The target is a DNA-binding response regulator from Flavobacteriaceae, possibly one domain of it.

Target sequence: MQKEFTIVVADDHPILLEGIVAVIKNEFPRAEITTVNNGADALQKIAHKSPDIAILDIEMPFLDGIEVVRKLRLTTNKTKIIILTLHKEKIFFNEIQDLDIYGYLLKEFSVDEITKCIIAVLNNEKFYSNSIDKYRANNQKKHPEFTKSEVNILKLIATGKTSKKIAEMLFVSVKTIHSHRYNICKKLQLKPENNSLIKWVYQNKNAY

Starting nanobody, numbered sequentially rather than by an antibody scheme: EVQLVESGGGLVQAGGSLRLSCVASGIIFSDDILAWYRQPPGNERDWVATILNSKTQYADSVKGRFTVSRDNAKNTLYLQMNSLEPEDTATYYCWDSDGIIWGQGTLVTVSS

Predicted structure:
């Protein structure tokens, strides 16, 4: 491929980053690649450089990949986002549909899949790897879909952890935990009272 | 008006130490993710260190030599730089993730 573009790749696993870079460089020799290993640096680099594409792992230190996108969407940034995940069930599509995410890949992607994804995204087309697309189609929602971060928070609330302790355990700010709790309450159509979410969590342990 | 102001830069000989400060006004650092970046002459701005509460992460090039810390009572972020080498010469910037804002930078020059 002879296309010139700029791309940021964010993942906290160095060997995976090296592998992704090698594949992109071989398939797109004219691409300019920047790598980062945490969500805070990912946010900074994407906001500052405005790359054409950003590939973001969901699970990263400081900010998760979805939170990076949420913060970017508060700006005029136009970078097209590809989400990378180890597990397809960690993607809660009804919760992120307003974030204008273009691509979804599993970390076990083939060279063919990442190549097709990048080409599709460069053409302003959305891309879902086959198993992610199949998962999305099969998970018709009777109840709200929660993000991985929201599920983790719900489980920790179920054990009696405070927002401060949850933030410490997950390596995020308390503000991030409050935002997740607010979004969970909004999804569940709960009143924004402290007891509402705790009560729901204890009564609905099989829903998360 | 939100501002970040870096200070503490200057000329130092290799092997020396400096402590940089970043004072915020118009915001309170509280739970913010804060970071230091540096821009060597003629190069891009590089990540140096990030702090969230007591959790820190460092670029490999500075690990063991630089320490990031914060004093929420003074609304200040610090960077202690030890064992400085000429490659550490750069303009140093602090960054706050909440407003995605930068300071104006403070120049550090390390002579051989």
């Amino acid at each position: 491929m002879q296309k010139e573009f700029t791309i940021v790749v964010a993942d906290d696993h160095p060997i995976l980053l090296e592998g992704i870079v090698a594949v992109i460089k071989n398939e797109f020799p004219r691409a300019e690649i920047t790598t980062v290993n945490n969500g805070a640096d990912a946010l900074q680099k994407i906001a500052h450089k405005s790359p054409d594409i950003a590939i973001l792992d969901i699970e990263m230190p400081f900010l998760d990949g979805i939170e990076v996108v949420r913060k970017l969407r508060l700006t005029t940034n136009k970078t097209k986002i590809i989400i990378l995940t180890l597990h397809k069930e960690k993607i809660f599509f009804n919760e992120i549909q307003d974030l204008d995410i273009y691509g979804y890949l599993l970390k076990e992607f083939s060279v063919d899949e990442i190549t097709k994804c990048i080409i599709a995204v460069l053409n302003n087309e959305k891309f879902y790897s086959n198993s992610i697309d199949k998962y999305r189609a099969n998970n018709q929602k009777k109840h709200p879909e929660f993000t991985k971060s929201e599920v983790n928070i719900l489980k920790l609330i179920a054990t009696g952890k405070t927002s401060k302790k949850i933030a410490e355990m997950l390596f995020v700010s308390v503000k991030t935990i409050h935002s997740h709790r607010y979004n969970i309450c909004k999804k569940l159509q709960l009143k924004p009272e402290n007891n509402s979410l705790i009560k729901w969590v204890y009564q609905n342990k099989n829903a998360y | 008006e939100v501002q970040l102001v870096e200070s503490g830069g200057g000329l130092v000989q290799a092997g020396g130490s400096l402590r940089l400060s970043c004072v915020a006004s118009g915001i309170i650092f509280s739970d913010d993710i804060l970071a230091w970046y540096r821009q060597p002459p003629g190069n891009e701005r590089d990540w140096v260190a990030t702090i969230l509460n007591s959790k820190t992460q460092y670029a490999d090039s500075v690990k063991g030599r630089f320490t990031v810390s914060r004093d929420n009572a003074k609304n200040t972020l610090y960077l202690q730089m030890n064992s400085l080498e000429p490659e550490d010469t750069a303009t140093y910037y602090c960054w706050d993730s909440d407003g995605i804002i930068w300071g104006q930078g403070t120049l550090v020059t390390v002579s051989s």

All structures and outcomes here are computed, with each substitution's effect inferred from a predicted complex rather than measured.

The first step changes the binder's isoleucine 33 to phenylalanine and aspartate 98 to glutamate. The short version: likely much worse binding. In the parent sequence, Ile33 in CDR1 rests against the target's Phe62 and Leu63, and Asp98 in CDR3 forms a salt bridge with the target's Lys175. The variant cannot be placed reliably on the target. Both new side chains are larger and either might disturb the fit, so neither can be blamed alone.

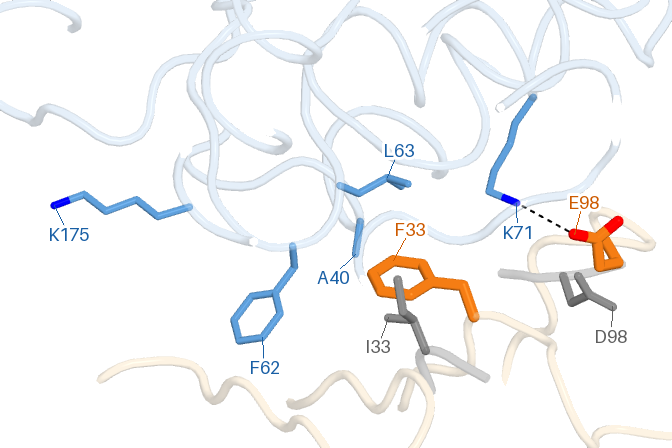
Isoleucine 33 to phenylalanine and aspartate 98 to glutamate near target Phe62, Leu63, Lys71 and Lys175, with old side chains gray, new ones orange and target residues blue. Dashes in these pictures mark polar contacts in a single prediction; the discussion ignores those that don't recur across predictions.

Next comes aspartate 31 to glutamate, in CDR1, with no predicted change from the parent sequence. Asp31 lies against the target's Val174, whereas the longer Glu31 finds no lasting partner. Elsewhere, the binder's Lys55 gains a contact with the target's Phe62. The Val174 contact appears dispensable, and the parent sequence stays.

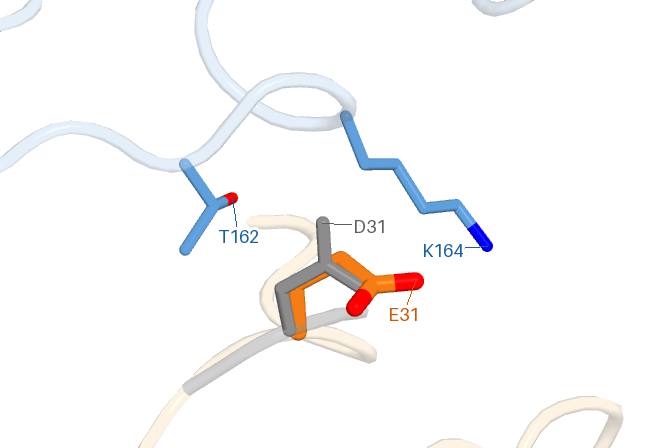
Aspartate 31 to glutamate near target Thr162 and Lys164, with the old binder overlaid on the new pose.

In our computational screen, threonine 56 to tyrosine is predicted to weaken binding. Thr56, in CDR2, only grazes the target's Phe62. An aromatic ring might seem a natural partner for a phenylalanine, but with Tyr56 the position of the binder becomes uncertain. The ring may disturb the loop, although the contacts cannot show this.

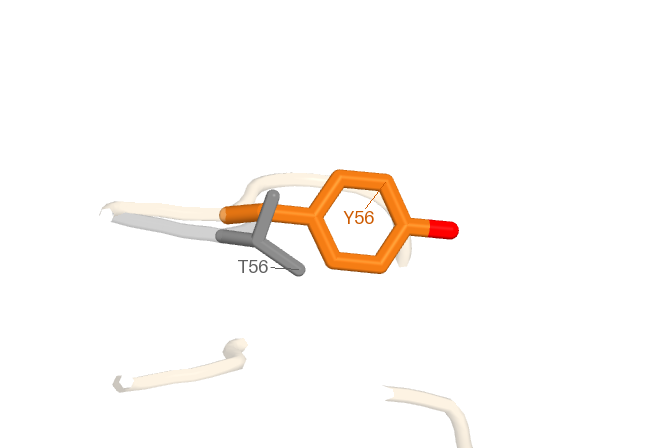
Threonine 56 to tyrosine, with no target residue close enough to draw.

For glutamine 57 to leucine, also in CDR2, the forecast is weaker binding. Gln57 does two jobs, hydrogen bonding to the target's Asn38 while lying against its Phe62. Leucine offers a nonpolar surface but no side-chain hydrogen bond, and no dependable binding arrangement emerges. The amide probably helps to fix the binder in place.

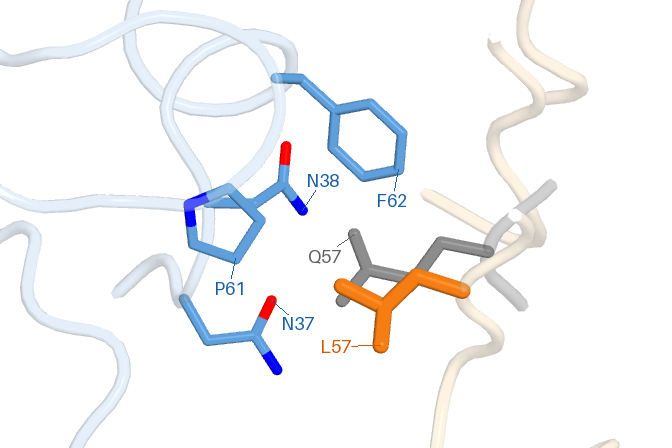
Glutamine 57 to leucine beside target Asn37, Asn38, Pro61 and Phe62.

Phenylalanine 29 to isoleucine, in CDR1, is a predicted improvement on the parent sequence. Neither residue holds a consistent contact with the target. The binder's Lys55 picks up the target's Phe62, but it also does so with Glu31, to no benefit, so the contacts do not explain the gain. An indirect effect on loop shape is possible. Ile29 joins the parent sequence.

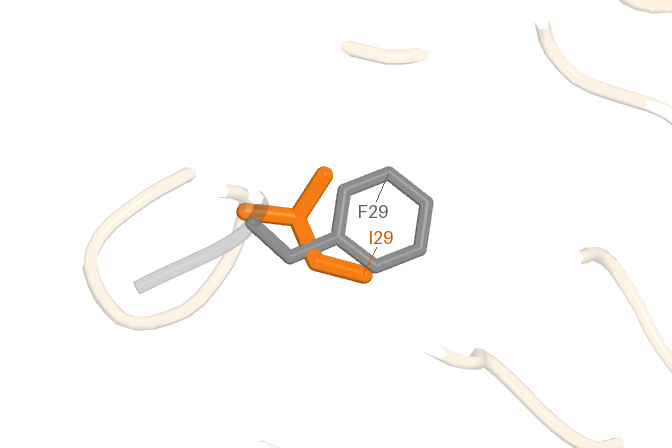
Phenylalanine 29 to isoleucine, with no target residue within drawing range.

The next step combines glutamine 57 to phenylalanine with tryptophan 95 to threonine, and is predicted to weaken binding greatly. It removes the amide that bonds to the target's Asn38, along with the broad CDR3 ring that covers Ala40, Leu43 and Gln44 on a target helix. The resulting complex is too uncertain to read. Threonine is too small to cover that patch, and a nonpolar residue at 57 has already fared poorly, but the two effects cannot be separated.

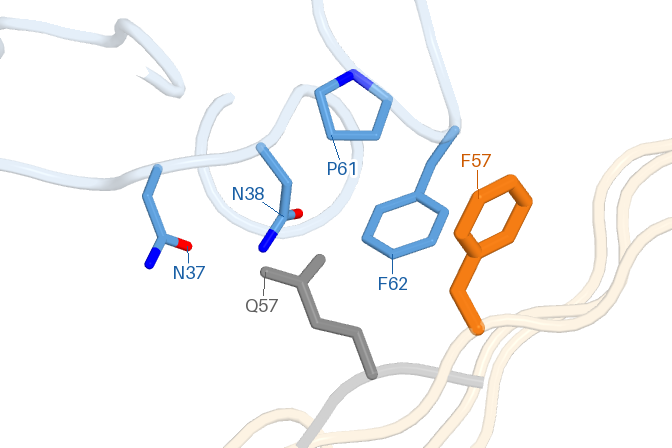
Glutamine 57 to phenylalanine beside target Asn37, Asn38, Pro61 and Phe62.

For isoleucine 33 to valine, the short version is likely no change in binding. Valine, one carbon smaller, keeps the contact with the target's Phe62 and gives up the one with Leu63. A compact hydrophobic residue seems sufficient here. The parent sequence retains Ile33.

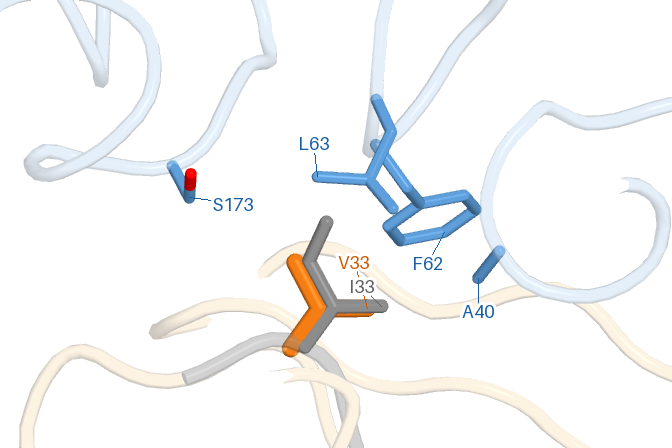
Isoleucine 33 to valine near target Ala40, Phe62, Leu63 and Ser173.

Leucine 52 to glutamate, in CDR2, comes out level with the parent sequence in the prediction. Leu52 touches the target's Phe62, Val172 and Ser173, while Glu52 touches only Phe62. Since a charged residue serves about as well, this position probably gains little from being hydrophobic. The substitution is not kept.

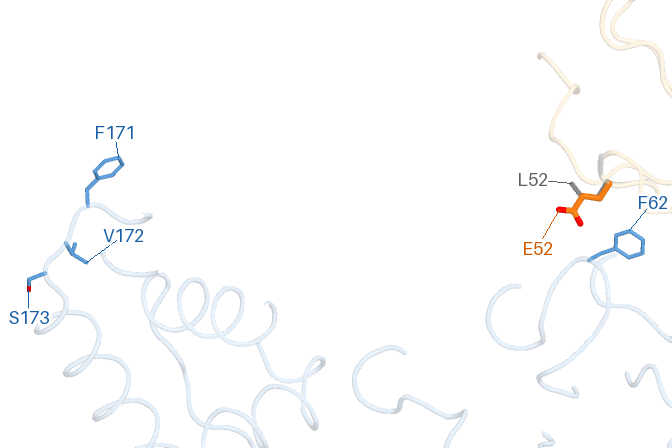
Leucine 52 to glutamate near target Phe62, Phe171, Val172 and Ser173.

Threonine 50 to serine, in CDR2, is predicted to weaken binding. Both residues meet the target's Phe62, yet removing one methyl group rearranges the neighborhood. The binder's Ile33 loses Phe62, its Trp95 loses Ala40, and its Gln57 stays against Asn38 without the hydrogen bond. New contacts from the binder's Trp47 to Asn38 and Ile100 to Ala47 apparently do not compensate. The methyl may help to seat the binder around the target's ring.

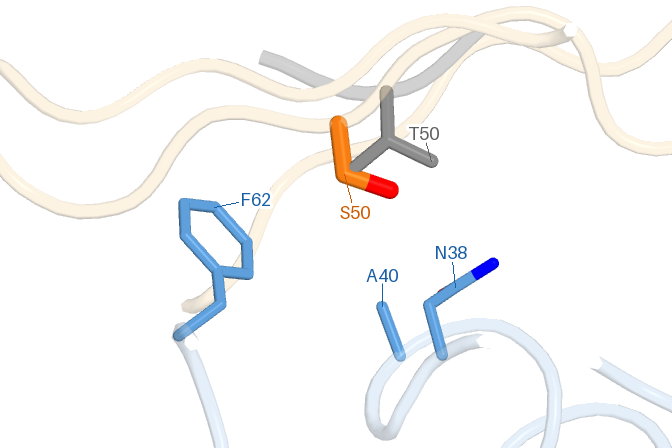
Threonine 50 to serine beside target Asn38, Ala40 and Phe62.

Aspartate 32 to threonine together with asparagine 53 to threonine likely makes no difference to binding. In CDR1, Asp32 forms a salt bridge with the target's Lys175, and in CDR2, Asn53 brushes the target's Val172. Neither threonine keeps a regular contact. The bridge may be worth little, as is common for charge pairs exposed to water. The parent sequence is unchanged.

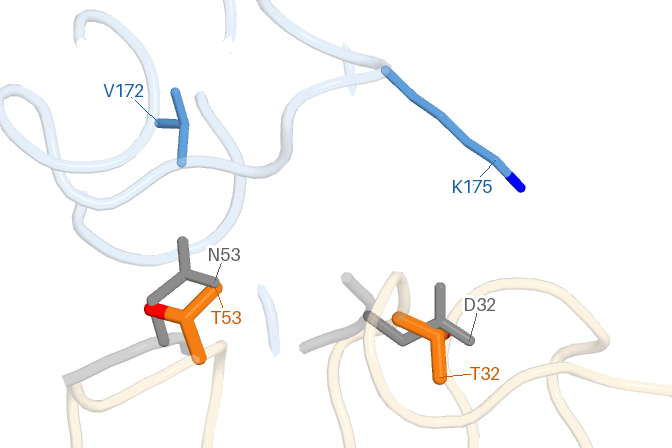
Aspartate 32 to threonine and asparagine 53 to threonine near target Val172 and Lys175.

With isoleucine 100 to leucine, in CDR3, the prediction improves on the parent sequence. Both isomers sit against the target's Leu43, so the gain involves no new partner. Leucine branches one carbon farther from the backbone, which may fit this hydrophobic spot on the helix more closely. Leu100 is carried forward alongside Ile29.

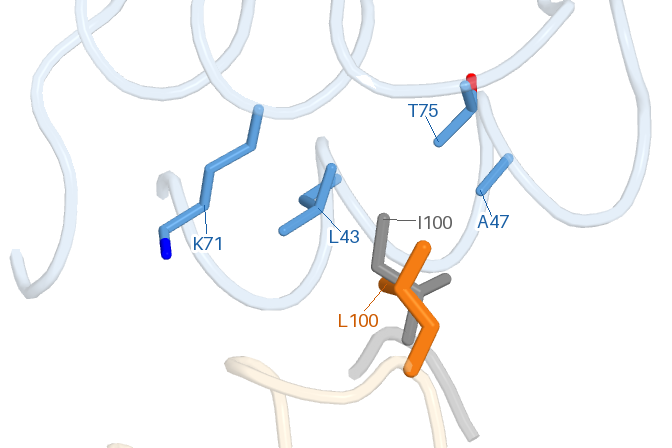
Isoleucine 100 to leucine near target Leu43, Ala47, Lys71 and Thr75.

Serine 97 to aspartate, also in CDR3, is predicted to weaken binding. Ser97 just reaches the target's Leu43, and Asp97 makes fuller contact with it. More contact need not help: a carboxylate against a leucine gives up water without gaining a polar partner, which may account for the loss.

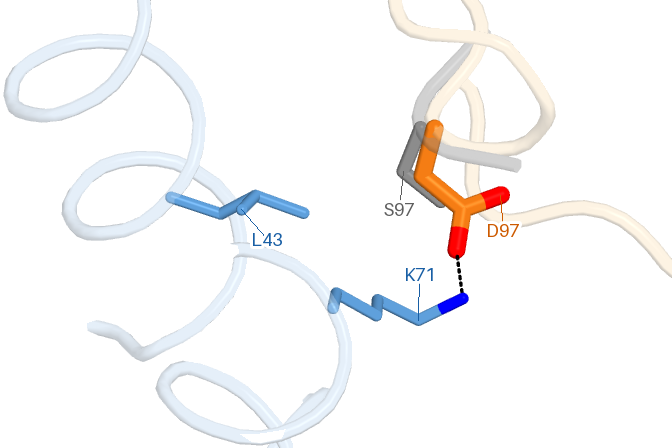
Serine 97 to aspartate near target Leu43 and Lys71.

The verdict on isoleucine 51 to leucine, in CDR2, is likely much worse binding. Each residue has only a glancing contact with the target's Phe62, so the contacts offer no explanation. This position usually points into a nanobody's core, and its shape may support the neighboring residues that face the target. The exchange that helps at position 100 does not transfer here.

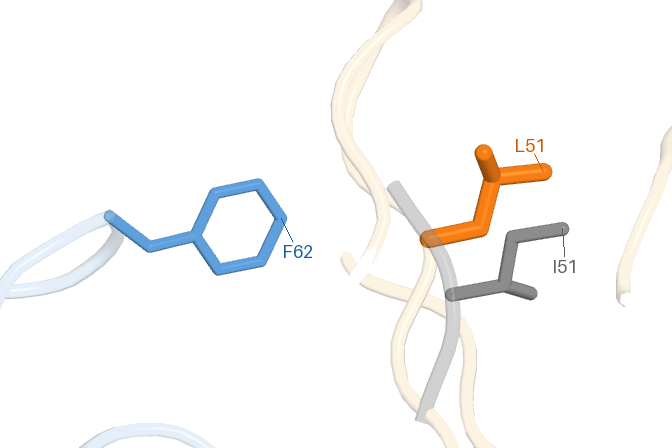
Isoleucine 51 to leucine near target Phe62.

Isoleucine 51 to glutamate with leucine 100 to phenylalanine is a large predicted regression from the parent sequence. Glu51, like Ile51, only skims the target's Phe62. Phe100 keeps the target's Leu43 and adds Thr75, while the binder's Trp95 loses Ala40. A charge at a probably buried position could be costly, and the larger ring could displace the tryptophan, but this step does not isolate either.

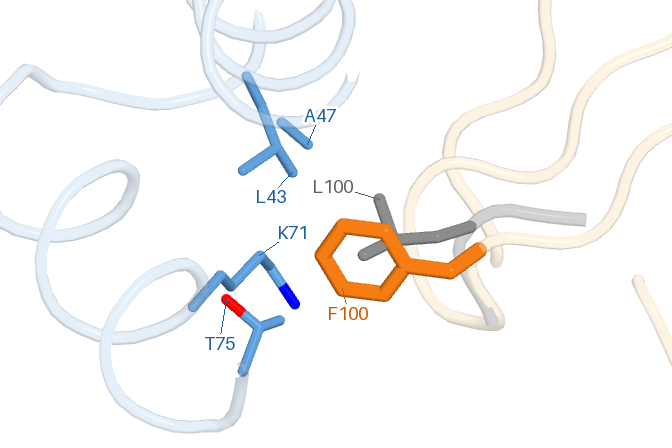
Leucine 100 to phenylalanine near target Leu43, Ala47, Lys71 and Thr75.

Isoleucine 33 to valine, now paired with leucine 52 to glycine, is predicted to strengthen binding. Val33 again holds the target's Phe62 and releases Leu63. Leu52 lies against Phe62 in this parent sequence, whereas Gly52 hardly reaches it. Fewer contacts do not explain a gain, though smaller residues or a more flexible CDR2 might let the binder settle better. Valine alone was neutral in an earlier parent sequence and glycine is untested alone, so the credit belongs to the pair. Both are carried forward.

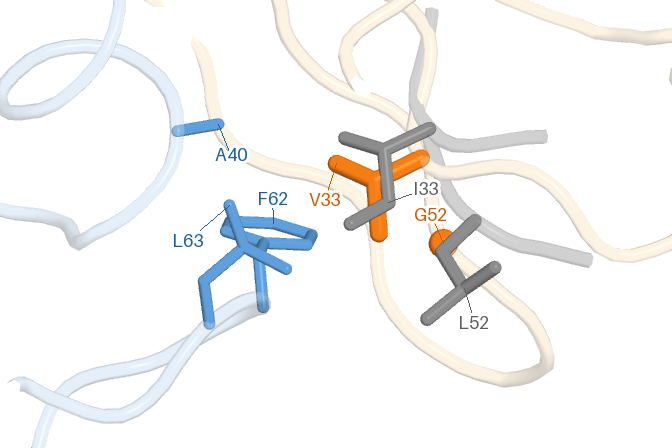
Isoleucine 33 to valine and leucine 52 to glycine near target Ala40, Phe62 and Leu63.

For leucine 100 to lysine, much weaker binding is expected. Lys100 abandons the target's Leu43 and makes only faint contact with its Lys71 and Thr75. Losing a hydrophobic contact while bringing two positive charges together is a plausible cause. Leu100 stays.

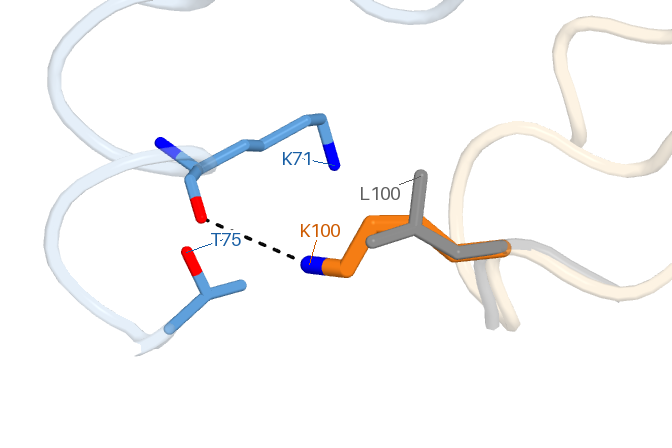
Leucine 100 to lysine near target Lys71 and Thr75, with the old binder overlaid on the new pose.

Aspartate 32 to asparagine brings no predicted change from the parent sequence. By this point Asp32 has no persistent contact with the target, and Asn32 has none either. With the earlier salt bridge already gone, the charge seems to matter little. Asp32 remains.

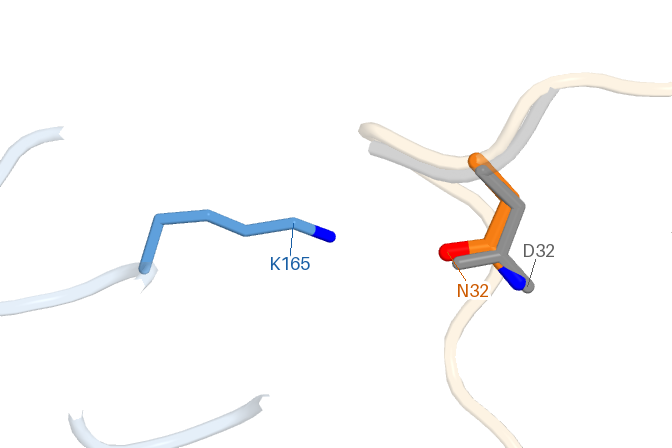
Aspartate 32 to asparagine near target Lys165, with the old binder overlaid on the new pose.

Lysine 55 to arginine, in CDR2, is predicted to leave binding about the same. Lys55 lies against the target's Phe62, and Arg55 touches both Pro61 and Phe62. Either long, positively charged side chain can suit an aromatic ring, and the added contact brings no evident benefit. Lys55 is retained.

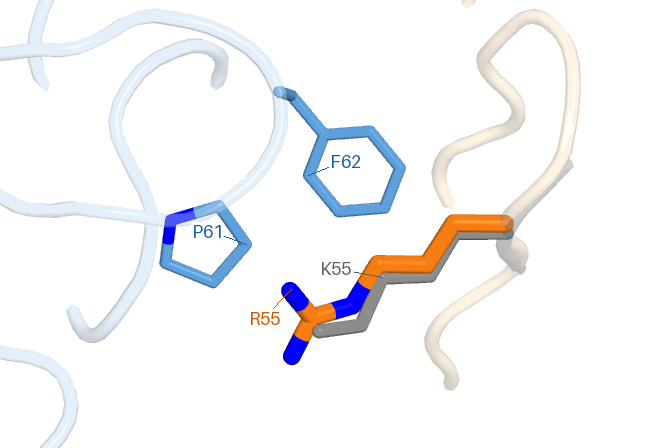
Lysine 55 to arginine beside target Pro61 and Phe62.

The best design overall carries phenylalanine 29 to isoleucine, isoleucine 33 to valine, leucine 52 to glycine and isoleucine 100 to leucine. It is predicted to bind far better than the starting nanobody, with moderate confidence in the modelled interface.

Final sequence: EVQLVESGGGLVQAGGSLRLSCVASGIIISDDVLAWYRQPPGNERDWVATIGNSKTQYADSVKGRFTVSRDNAKNTLYLQMNSLEPEDTATYYCWDSDGLIWGQGTLVTVSS

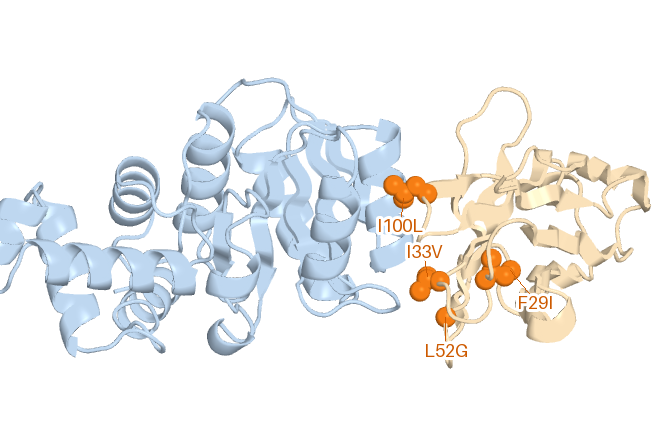
The whole final complex, with the target pale blue, the binder pale orange and the side chains that differ from the start as orange spheres.

The predictions favor a binder that holds two neighboring features of this target. One is the loop residue Phe62, surrounded by the binder's Val33, Thr50, Lys55 and Gln57. Here they favor a compact aliphatic residue at 33, threonine over serine at 50, lysine or arginine at 55, and at 57 an amide, which in the final design hydrogen bonds to the target's Asn37 and Asn38.

The other is the target helix bearing Ala40, Asp41, Leu43 and Gln44. The binder's Trp95 spreads across it, and leucine is the best tested partner for Leu43 at position 100. The framework contributes too, though no step tests it: Tyr37 hydrogen bonds to the target's Asp41, Trp47 lies against that same residue, and Tyr37 and Trp102 meet Gln44. Salt bridges join the binder's Glu44 to the target's Lys49, and its Asp98 to the target's Lys71. The starting contacts with target residues 171 to 175 are absent from the final design and appear dispensable.

Among the supporting binder positions, the predictions favor isoleucine at 29 and 51, and glycine at 52 in company with Val33. They disfavor tyrosine at 56, a nonpolar replacement for Gln57, and charged side chains at 97 or 100, beside the target's Leu43.